Tuning a minibinder against a Citrobacter Ead/Ea22-like protein

A phenylalanine sits on a strand of the target, beside a stretch of helical surface rich in leucines, valines and alanines and bordered by acidic residues. The target is an Ead/Ea22-like family protein from Citrobacter, possibly a single domain of it, and the binder is an 89-residue minibinder. Every structure and binding outcome here comes from computation, and none has been measured.

Target sequence: MTALNKQALLIENGQLVADTLRHLADNEIDSDYFAITSTNENGTEIDHELVITDYALQAAGTVDELVRALEAAEKRIAEHNFENRLLANADRDIKALRQRIAELEARTVCLPKLPVLGSNAEWYEGFAAGASGMRNECADAIRAAGIGVKGE

Starting binder sequence: GRRRRRRDGSILLPLDDDVDEDMLALYELQALFLALIAAKRLARDDDDAIVIITIEFYKNGKVVEPIKYEFTFDDDDGGRVRVRQIEPD

Predicted structure:
């Protein structure tokens, strides 16, 4: 039995019992004066002096109020469960976005390796200096954009 | 002092199969008033009667543990009926 089915049965049976108590009060029970003895949680006996039809009607009213409180509690639980599902989805999305941000922030690029100098020729030295300078400027521009530069 | 007559009765109440222990409490409340009606009938015009009503619920071919109510009728209290729950045997 699901919790939803049990609550529906409690409401239905509570309404039936309340209706029955009212029927008994109206039709089957004399309005005699009665004393009902109960025992409290300390073991003390307590006398309750009531007209018994009034007691039956009070019991019916109490059952009705308990049924209404159960219906209200069920509604609050359903709203809370819906809100919890929304929060769980948001937490999952936030976690995924945080992971994505960390992956993007961890990205690096590699710049091409500089050529090895294999000649004493002056033109070759100028080429190598120019290439190194441009590589350094590119690395600086990439770092300024928030991307890591790997190697060298 | 005058001794009160003791009379015993029982009520067997069927429950639908889908009534569980939580719902049983509702029918136990109703059973108090049914027991009162039965106790008055057993006491009739006896002003000094003690009536013990045993209520047994019947579900799925089995009897659930009974509830016992003691009703004390005392004419000296202006026809007052006292009710208390007592332990089943």
């Amino acid at each position: 039995m699901t919790a939803l089915n049990k609550q529906a049965l409690l409401i239905e049976n509570g309404q039936l019992v309340a209706d029955t108590l009212r029927h008994l009060a109206d039709n089957e029970i004399d309005s005699d004066y009665f004393a009902i003895t109960s025992t409290n949680e300390n073991g003390t006996e307590i006398d309750h002096e009531l007209v018994i039809t009034d007691y039956a009607l009070q019991a019916a009213g109490t059952v009705d109020e308990l049924v209404r409180a159960l219906e209200a509690a069920e509604k609050r639980i359903a709203e809370h469960n819906f809100e919890n599902r929304l929060l769980a989805n948001a937490d999952r999305d936030i976690k995924a976005l945080r992971q994505r941000i960390a992956e993007l922030e961890a990205r690096t690029v590699c710049l091409p390796k500089l050529p090895v100098l294999g000649s004493n020729a002056e033109w070759y030295e100028g080429f190598a200096a120019g290439a190194s300078g441009m590589r350094n400027e590119c690395a600086d521009a990439i770092r300024a954009a928030g991307i890591g530069v790997k190697g060298e | 002092g005058r001794r009160r007559r003791r009379r015993d009765g029982s009520i067997l109440l069927p429950l639908d199969d889908d009534v569980d222990e939580d719902m049983l409490a509702l029918y136990e409340l109703q059973a108090l008033f049914l027991a009162l009606i039965a106790a008055k009938r057993l006491a009739r015009d006896d002003d000094d009667a003690i009536v013990i009503i045993t209520i047994e619920f019947y579900k799925n071919g089995k009897v659930v543990e009974p509830i016992k109510y003691e009703f004390t009728f005392d004419d000296d209290d202006g026809g007052r009926v006292r009710v208390r729950q007592i332990e089943p045997d």

At the start, the binder lays its first helix across the target's helices and that phenylalanine, Phe34, while its fourth strand pairs with the target's backbone at Ala35 and Thr37. All changes are to the binder. Each variant is built on, and compared with, the best design so far, called the working design.

Does L32N+R82S improve binding to the target? No, it is predicted to make binding worse, and is dropped. Binder Leu32, on the first helix, grazes target Tyr55, and Arg82, on the fourth strand, forms a salt bridge with target Asp47. The variant has no reliable pose. Serine cannot keep the charge pair and asparagine suits a helix less well than leucine, so either could be responsible.

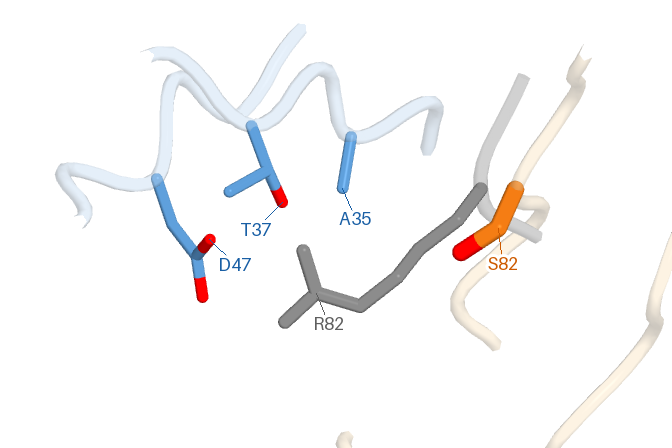
R82S near target Ala35, Thr37 and Asp47, with the old side chain gray, the new one orange and target residues blue. Only one of the repeated predictions is pictured each time, with dashes for its possible hydrogen bonds; the description keeps to bonds found in a majority of the models.

Would K40R be a gain or a loss? Neither: predicted binding is about the same, and the working design stands. Lys40, on the binder's first helix, forms salt bridges with Asp30 and Asp32 in a target loop. Arginine only brushes Asp30, but keeping a positive charge near this acidic loop may be enough.

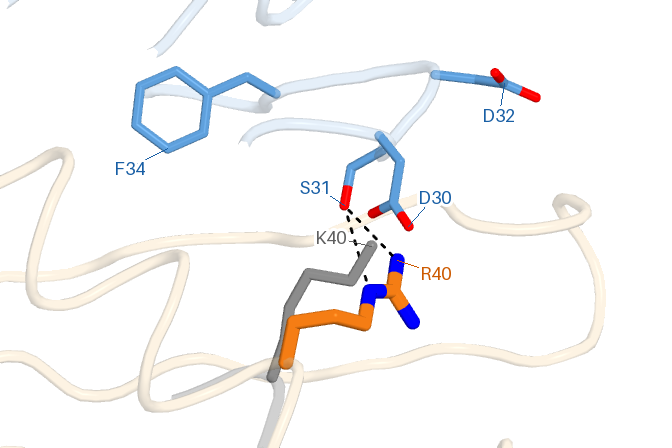
K40R with target Asp30, Ser31, Asp32 and Phe34.

How does M23V affect the bound state? It is predicted to stabilise it, and the variant becomes the working design. Early in the binder's first helix, valine rests against target Leu9, Leu10 and Asn13, just as methionine does. Elsewhere, binder Asp22 gains contact with target Leu10, and binder Leu32 with target Phe34. The shorter, less flexible side chain may let the helix settle more snugly.

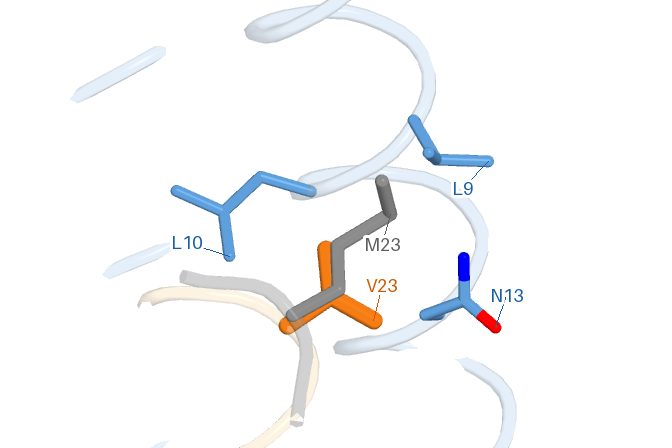
M23V with target Leu9, Leu10 and Asn13.

Does D20A undermine what the working design does well? Yes, predicted binding falls sharply, and the change is discarded. Asp20, in the loop leading into the binder's first helix, forms a salt bridge with target Lys6. With alanine, no convincing complex emerges. The lost charge pair is one likely cause, and since aspartate often caps the start of a helix, the binder's own structure may suffer too.

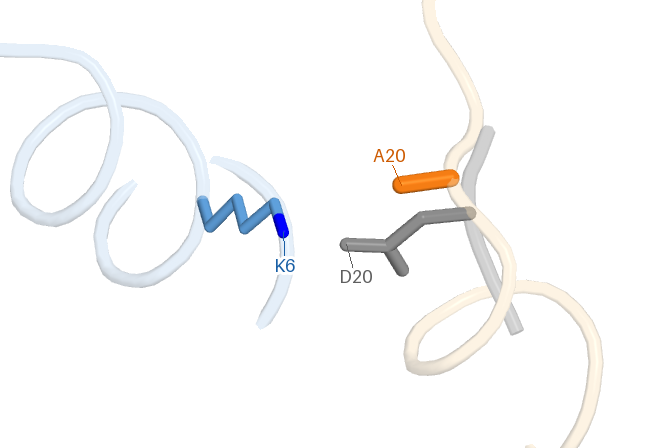
D20A with target Lys6.

Should L26K be considered a gain-of-binding variant? No, it loses heavily in the prediction and is set aside. Leu26, on the binder's first helix, nestles against target Leu10, Asn13 and Val63. The lysine variant cannot be placed with confidence, probably because it brings a charge into a largely nonpolar contact.

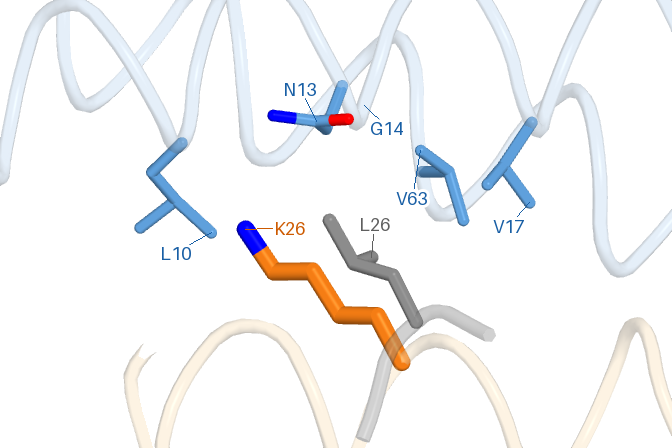
L26K, laid onto the earlier design's pose, with target Leu10, Asn13, Gly14, Val17 and Val63.

How would you rate Y27T+R82Y+R84N for affinity? Most likely strongly negative, by the prediction, so it is not kept. Binder Tyr27, on the first helix, hydrogen-bonds to target Asn13 and lies against Val17. On the fourth strand, binder Arg82 and Arg84 pair with target Asp47 and Glu45. Threonine lacks tyrosine's reach and both strand replacements are uncharged. The pose becomes uncertain, and the blame cannot be divided.

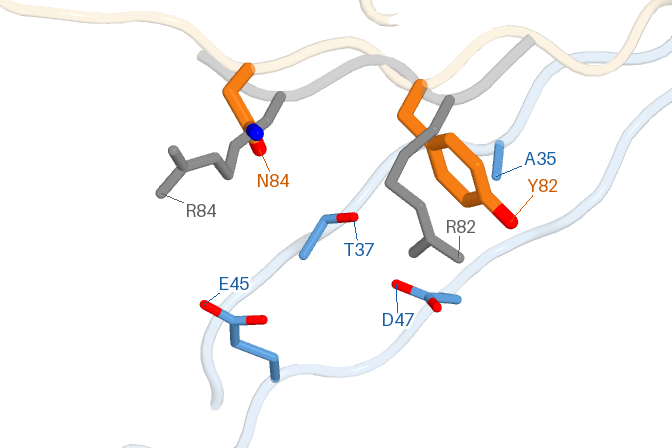
R82Y and R84N with target Ala35, Thr37, Glu45 and Asp47.

Does D22V+D89N improve binding? No, predicted binding is worse, and both changes are dropped. At position 22, near the start of the binder's first helix, valine touches target Leu10 as aspartate does. The binder's terminal residue, 89, has no lasting contact in either form. However, binder Leu26 loses target Asn13 and binder Leu32 loses target Phe34, which suggests a small shift of the helix.

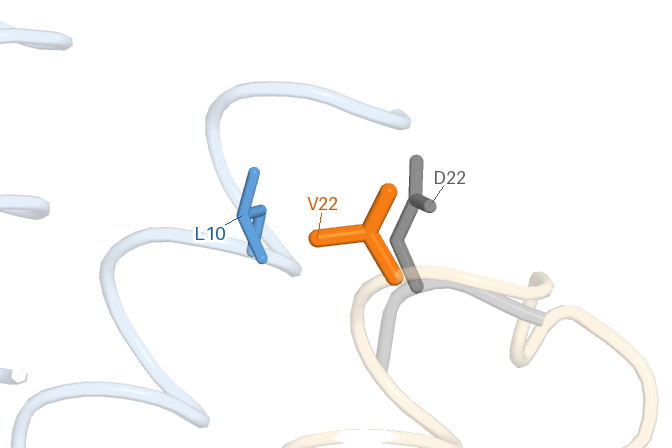
D22V with target Leu10.

Would L32F+K40R+D46E be a gain or a loss? A predicted gain, and all three changes enter the working design. Binder Leu32 touches target Phe34, whereas its phenylalanine replacement has no steady partner. Binder Lys40's salt bridge to target Asp32 gives way to light arginine contacts with Asp30 and Asp32, and loop position 46 makes no lasting contact either way. Binder Val81 does gain contact with target Phe34, but the contacts at the changed positions do not explain the result. K40R alone was neutral earlier, which points tentatively to the other changes or the combination.

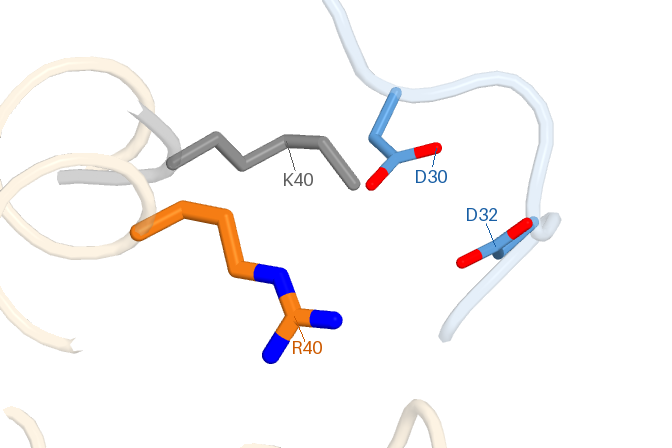
K40R with target Asp30 and Asp32.

What does I11M+L12V+V19A do to the bound state? It is predicted to leave it essentially unaltered, and is not adopted. Binder positions 11 and 12, on the first strand, and 19, in a loop, have no steady target contact before or after. Binder Leu26 picks up target Gly14, with no evident benefit.

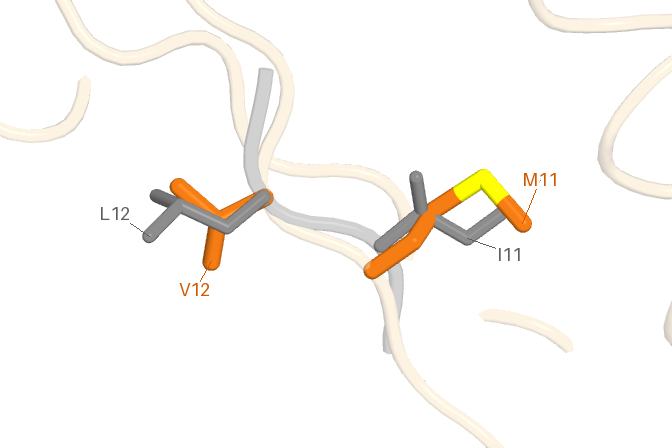
I11M and L12V, with no target residue close enough to be drawn.

Does F33R+R80A undermine the working design? Yes, the predicted loss is large, and the variant is rejected. Phe33, midway along the binder's first helix, sits against target Leu21, Tyr55 and Ala56. Binder Arg80, just before the fourth strand, only skims target Phe34, Ala35 and Thr37. No dependable pose remains. A charge in place of the well-packed ring is the likelier cause, though the changes are not tested separately.

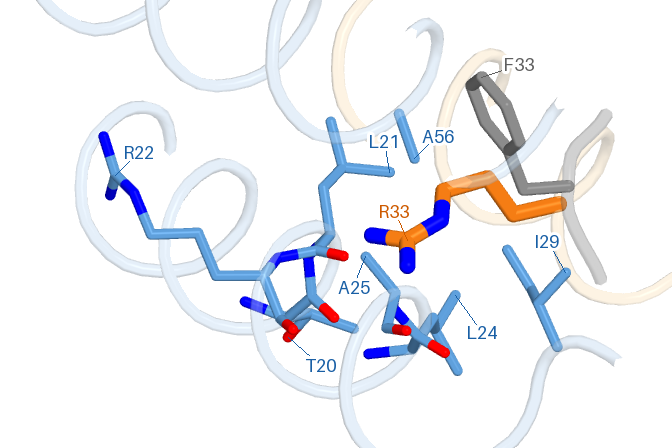
F33R, laid onto the earlier design's pose, with target Thr20, Leu21, Arg22, Leu24, Ala25, Ile29 and Ala56.

Does L12P+T72I count as a gain-of-binding variant? No, it is predicted to be neutral, and the working design stays. These positions, on the binder's first and third strands, make no sustained contact with the target in either version. That may be why even proline, usually awkward in a strand, has little effect.

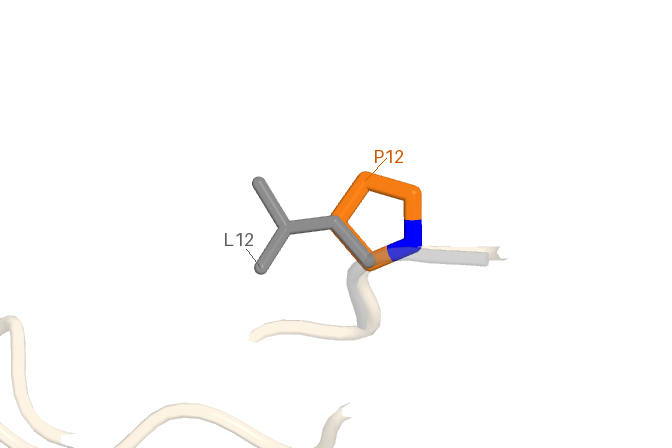
L12P, with no target residue close enough to be drawn.

Is L26E positive, negative or null for affinity? Very negative in the prediction, so binder Leu26 stays. Glutamate replaces the side chain lying against target Leu10, Asn13 and Val63, and the complex can no longer be modelled reliably. Since lysine fares just as badly, the trouble seems to be burying a charge of either sign.

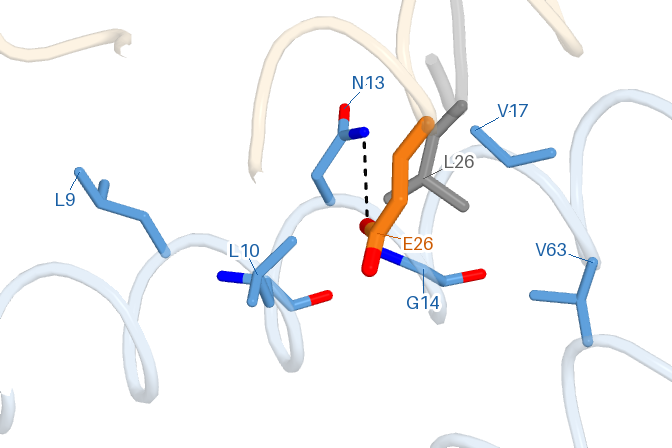
L26E with target Leu9, Leu10, Asn13, Gly14, Val17 and Val63.

Does D18Y+Q30S+F32I improve binding? No, it is predicted to make binding much worse, and is discarded. Binder Asp18, in a loop, touches target Leu9. On the first helix, binder Gln30 lies against target Val17 and Thr20, while Phe32 has no steady contact. The variant has no trustworthy pose. Serine may be too short to cover its patch, but the bulky tyrosine or the branched isoleucine could also be at fault.

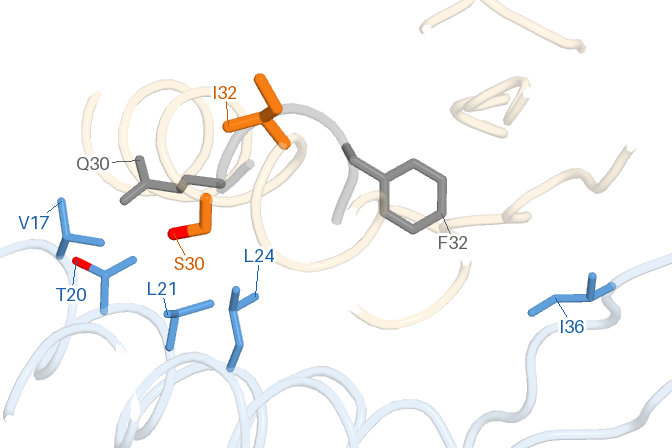
Q30S and F32I with target Val17, Thr20, Leu21, Leu24 and Ile36.

Would Q30E+L36I be a gain or a loss? The prediction is a gain, and the pair joins the working design. On the binder's first helix, Glu30 keeps glutamine's contact with target Thr20 but gives up Val17, and Ile36 meets target Phe34 and Ile52 as leucine does. New contacts appear elsewhere: binder Leu26 with target Gly14, binder Phe71 with target Phe34, and binder Arg80 with target Tyr33. Both changes preserve size, so the benefit may come from a subtle reseating, with neither singled out.

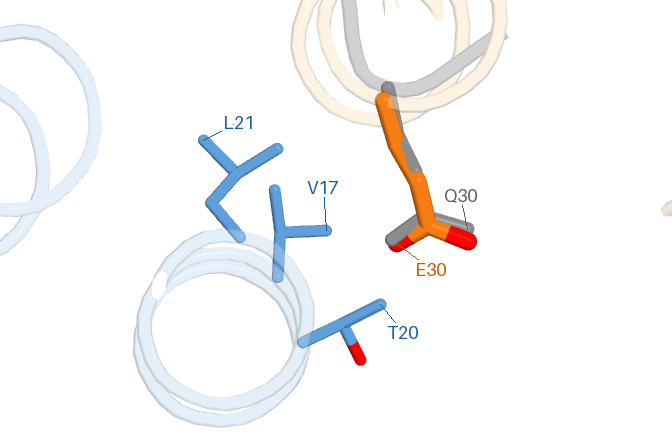
Q30E with target Val17, Thr20 and Leu21.

How does the bound state respond to F33D+L34I? It is predicted to be severely destabilised, and the changes are dropped. Binder Phe33 now fills a pocket of target Leu21, Ile29, Ile52, Tyr55 and Ala56, while its helix neighbour Leu34 touches target Leu24. The variant finds no clear pose. Small, charged aspartate is a poor match for that pocket, echoing the arginine result, although L34I may contribute.

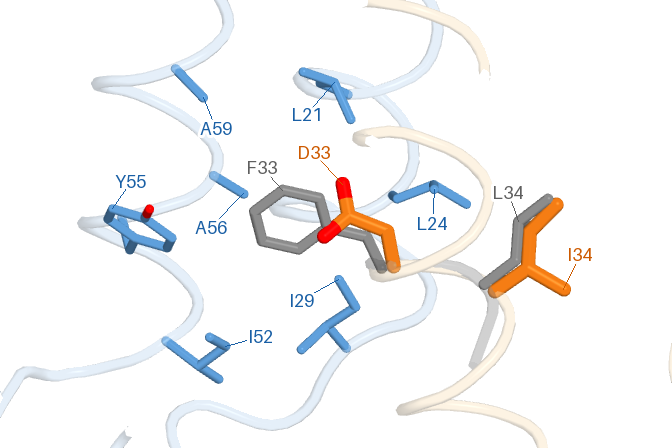
F33D and L34I, laid onto the earlier design's pose, with target Leu21, Leu24, Ile29, Ile52, Tyr55, Ala56 and Ala59.

Does L29I+E30V+I36K undermine the working design? Yes, predicted binding drops steeply, and the variant is not kept. Along the binder's first helix, Leu29 contacts target Leu21 and Ala59, Glu30 contacts target Thr20, and Ile36 contacts target Phe34 and Ile52. No credible pose survives. Lysine against two hydrophobic residues is a plausible culprit, but adjacent beta-branched side chains at 29 and 30 could also weaken the helix.

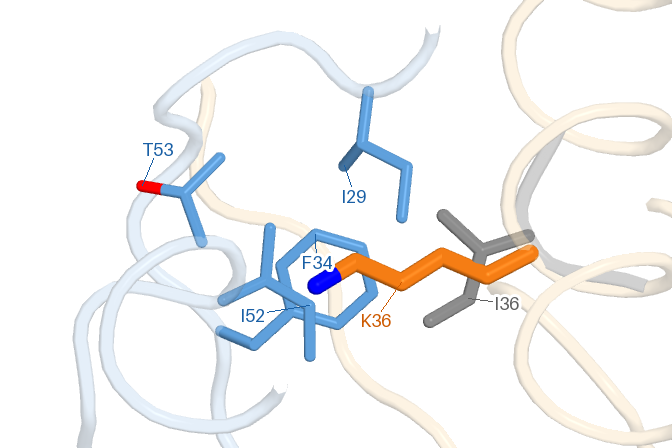
I36K, laid onto the earlier design's pose, with target Ile29, Phe34, Ile52 and Thr53.

The best design overall carries M23V+Q30E+L32F+L36I+K40R+D46E. It is predicted to bind far better than the start, with a confidently modelled interface. In this model, binder Phe32 reaches target Ile36 and Tyr55, and binder Arg40 forms a salt bridge with target Asp32.

Final binder sequence: GRRRRRRDGSILLPLDDDVDEDVLALYELEAFFLAIIAARRLARDEDDAIVIITIEFYKNGKVVEPIKYEFTFDDDDGGRVRVRQIEPD

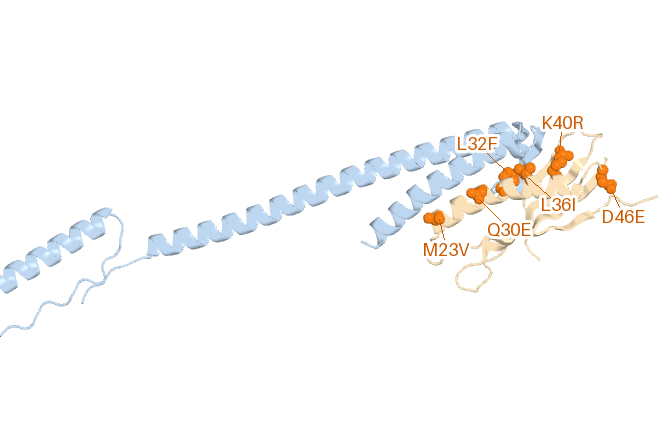
The whole final complex, with the target pale blue, the binder pale orange and side chains that differ from the start as orange spheres.

For this target, the predictions favor a helix with a continuous hydrophobic face. On the binder, that means compact valine at 23, leucine at 26, an aromatic ring at 33 and an aliphatic side chain at 36, supported by Leu29, Leu34 and Ile37. Binder Tyr27 adds a hydrogen bond to target Asn13, and binder Val81 and Val83 pair with the target's strand and help enclose its Phe34.

At the edges, the predictions favor keeping binder Asp20, although its salt bridge to target Lys6 is absent from the final model. They also favor lysine or arginine at 40 by the target's acidic loop and, more tentatively, Arg82 opposite target Asp47. They argue against a charge at binder position 26 and, on the evidence of combined changes, at 33 and 36. The changes tried at binder positions 11, 12, 19 and 72, away from the interface, make little predicted difference.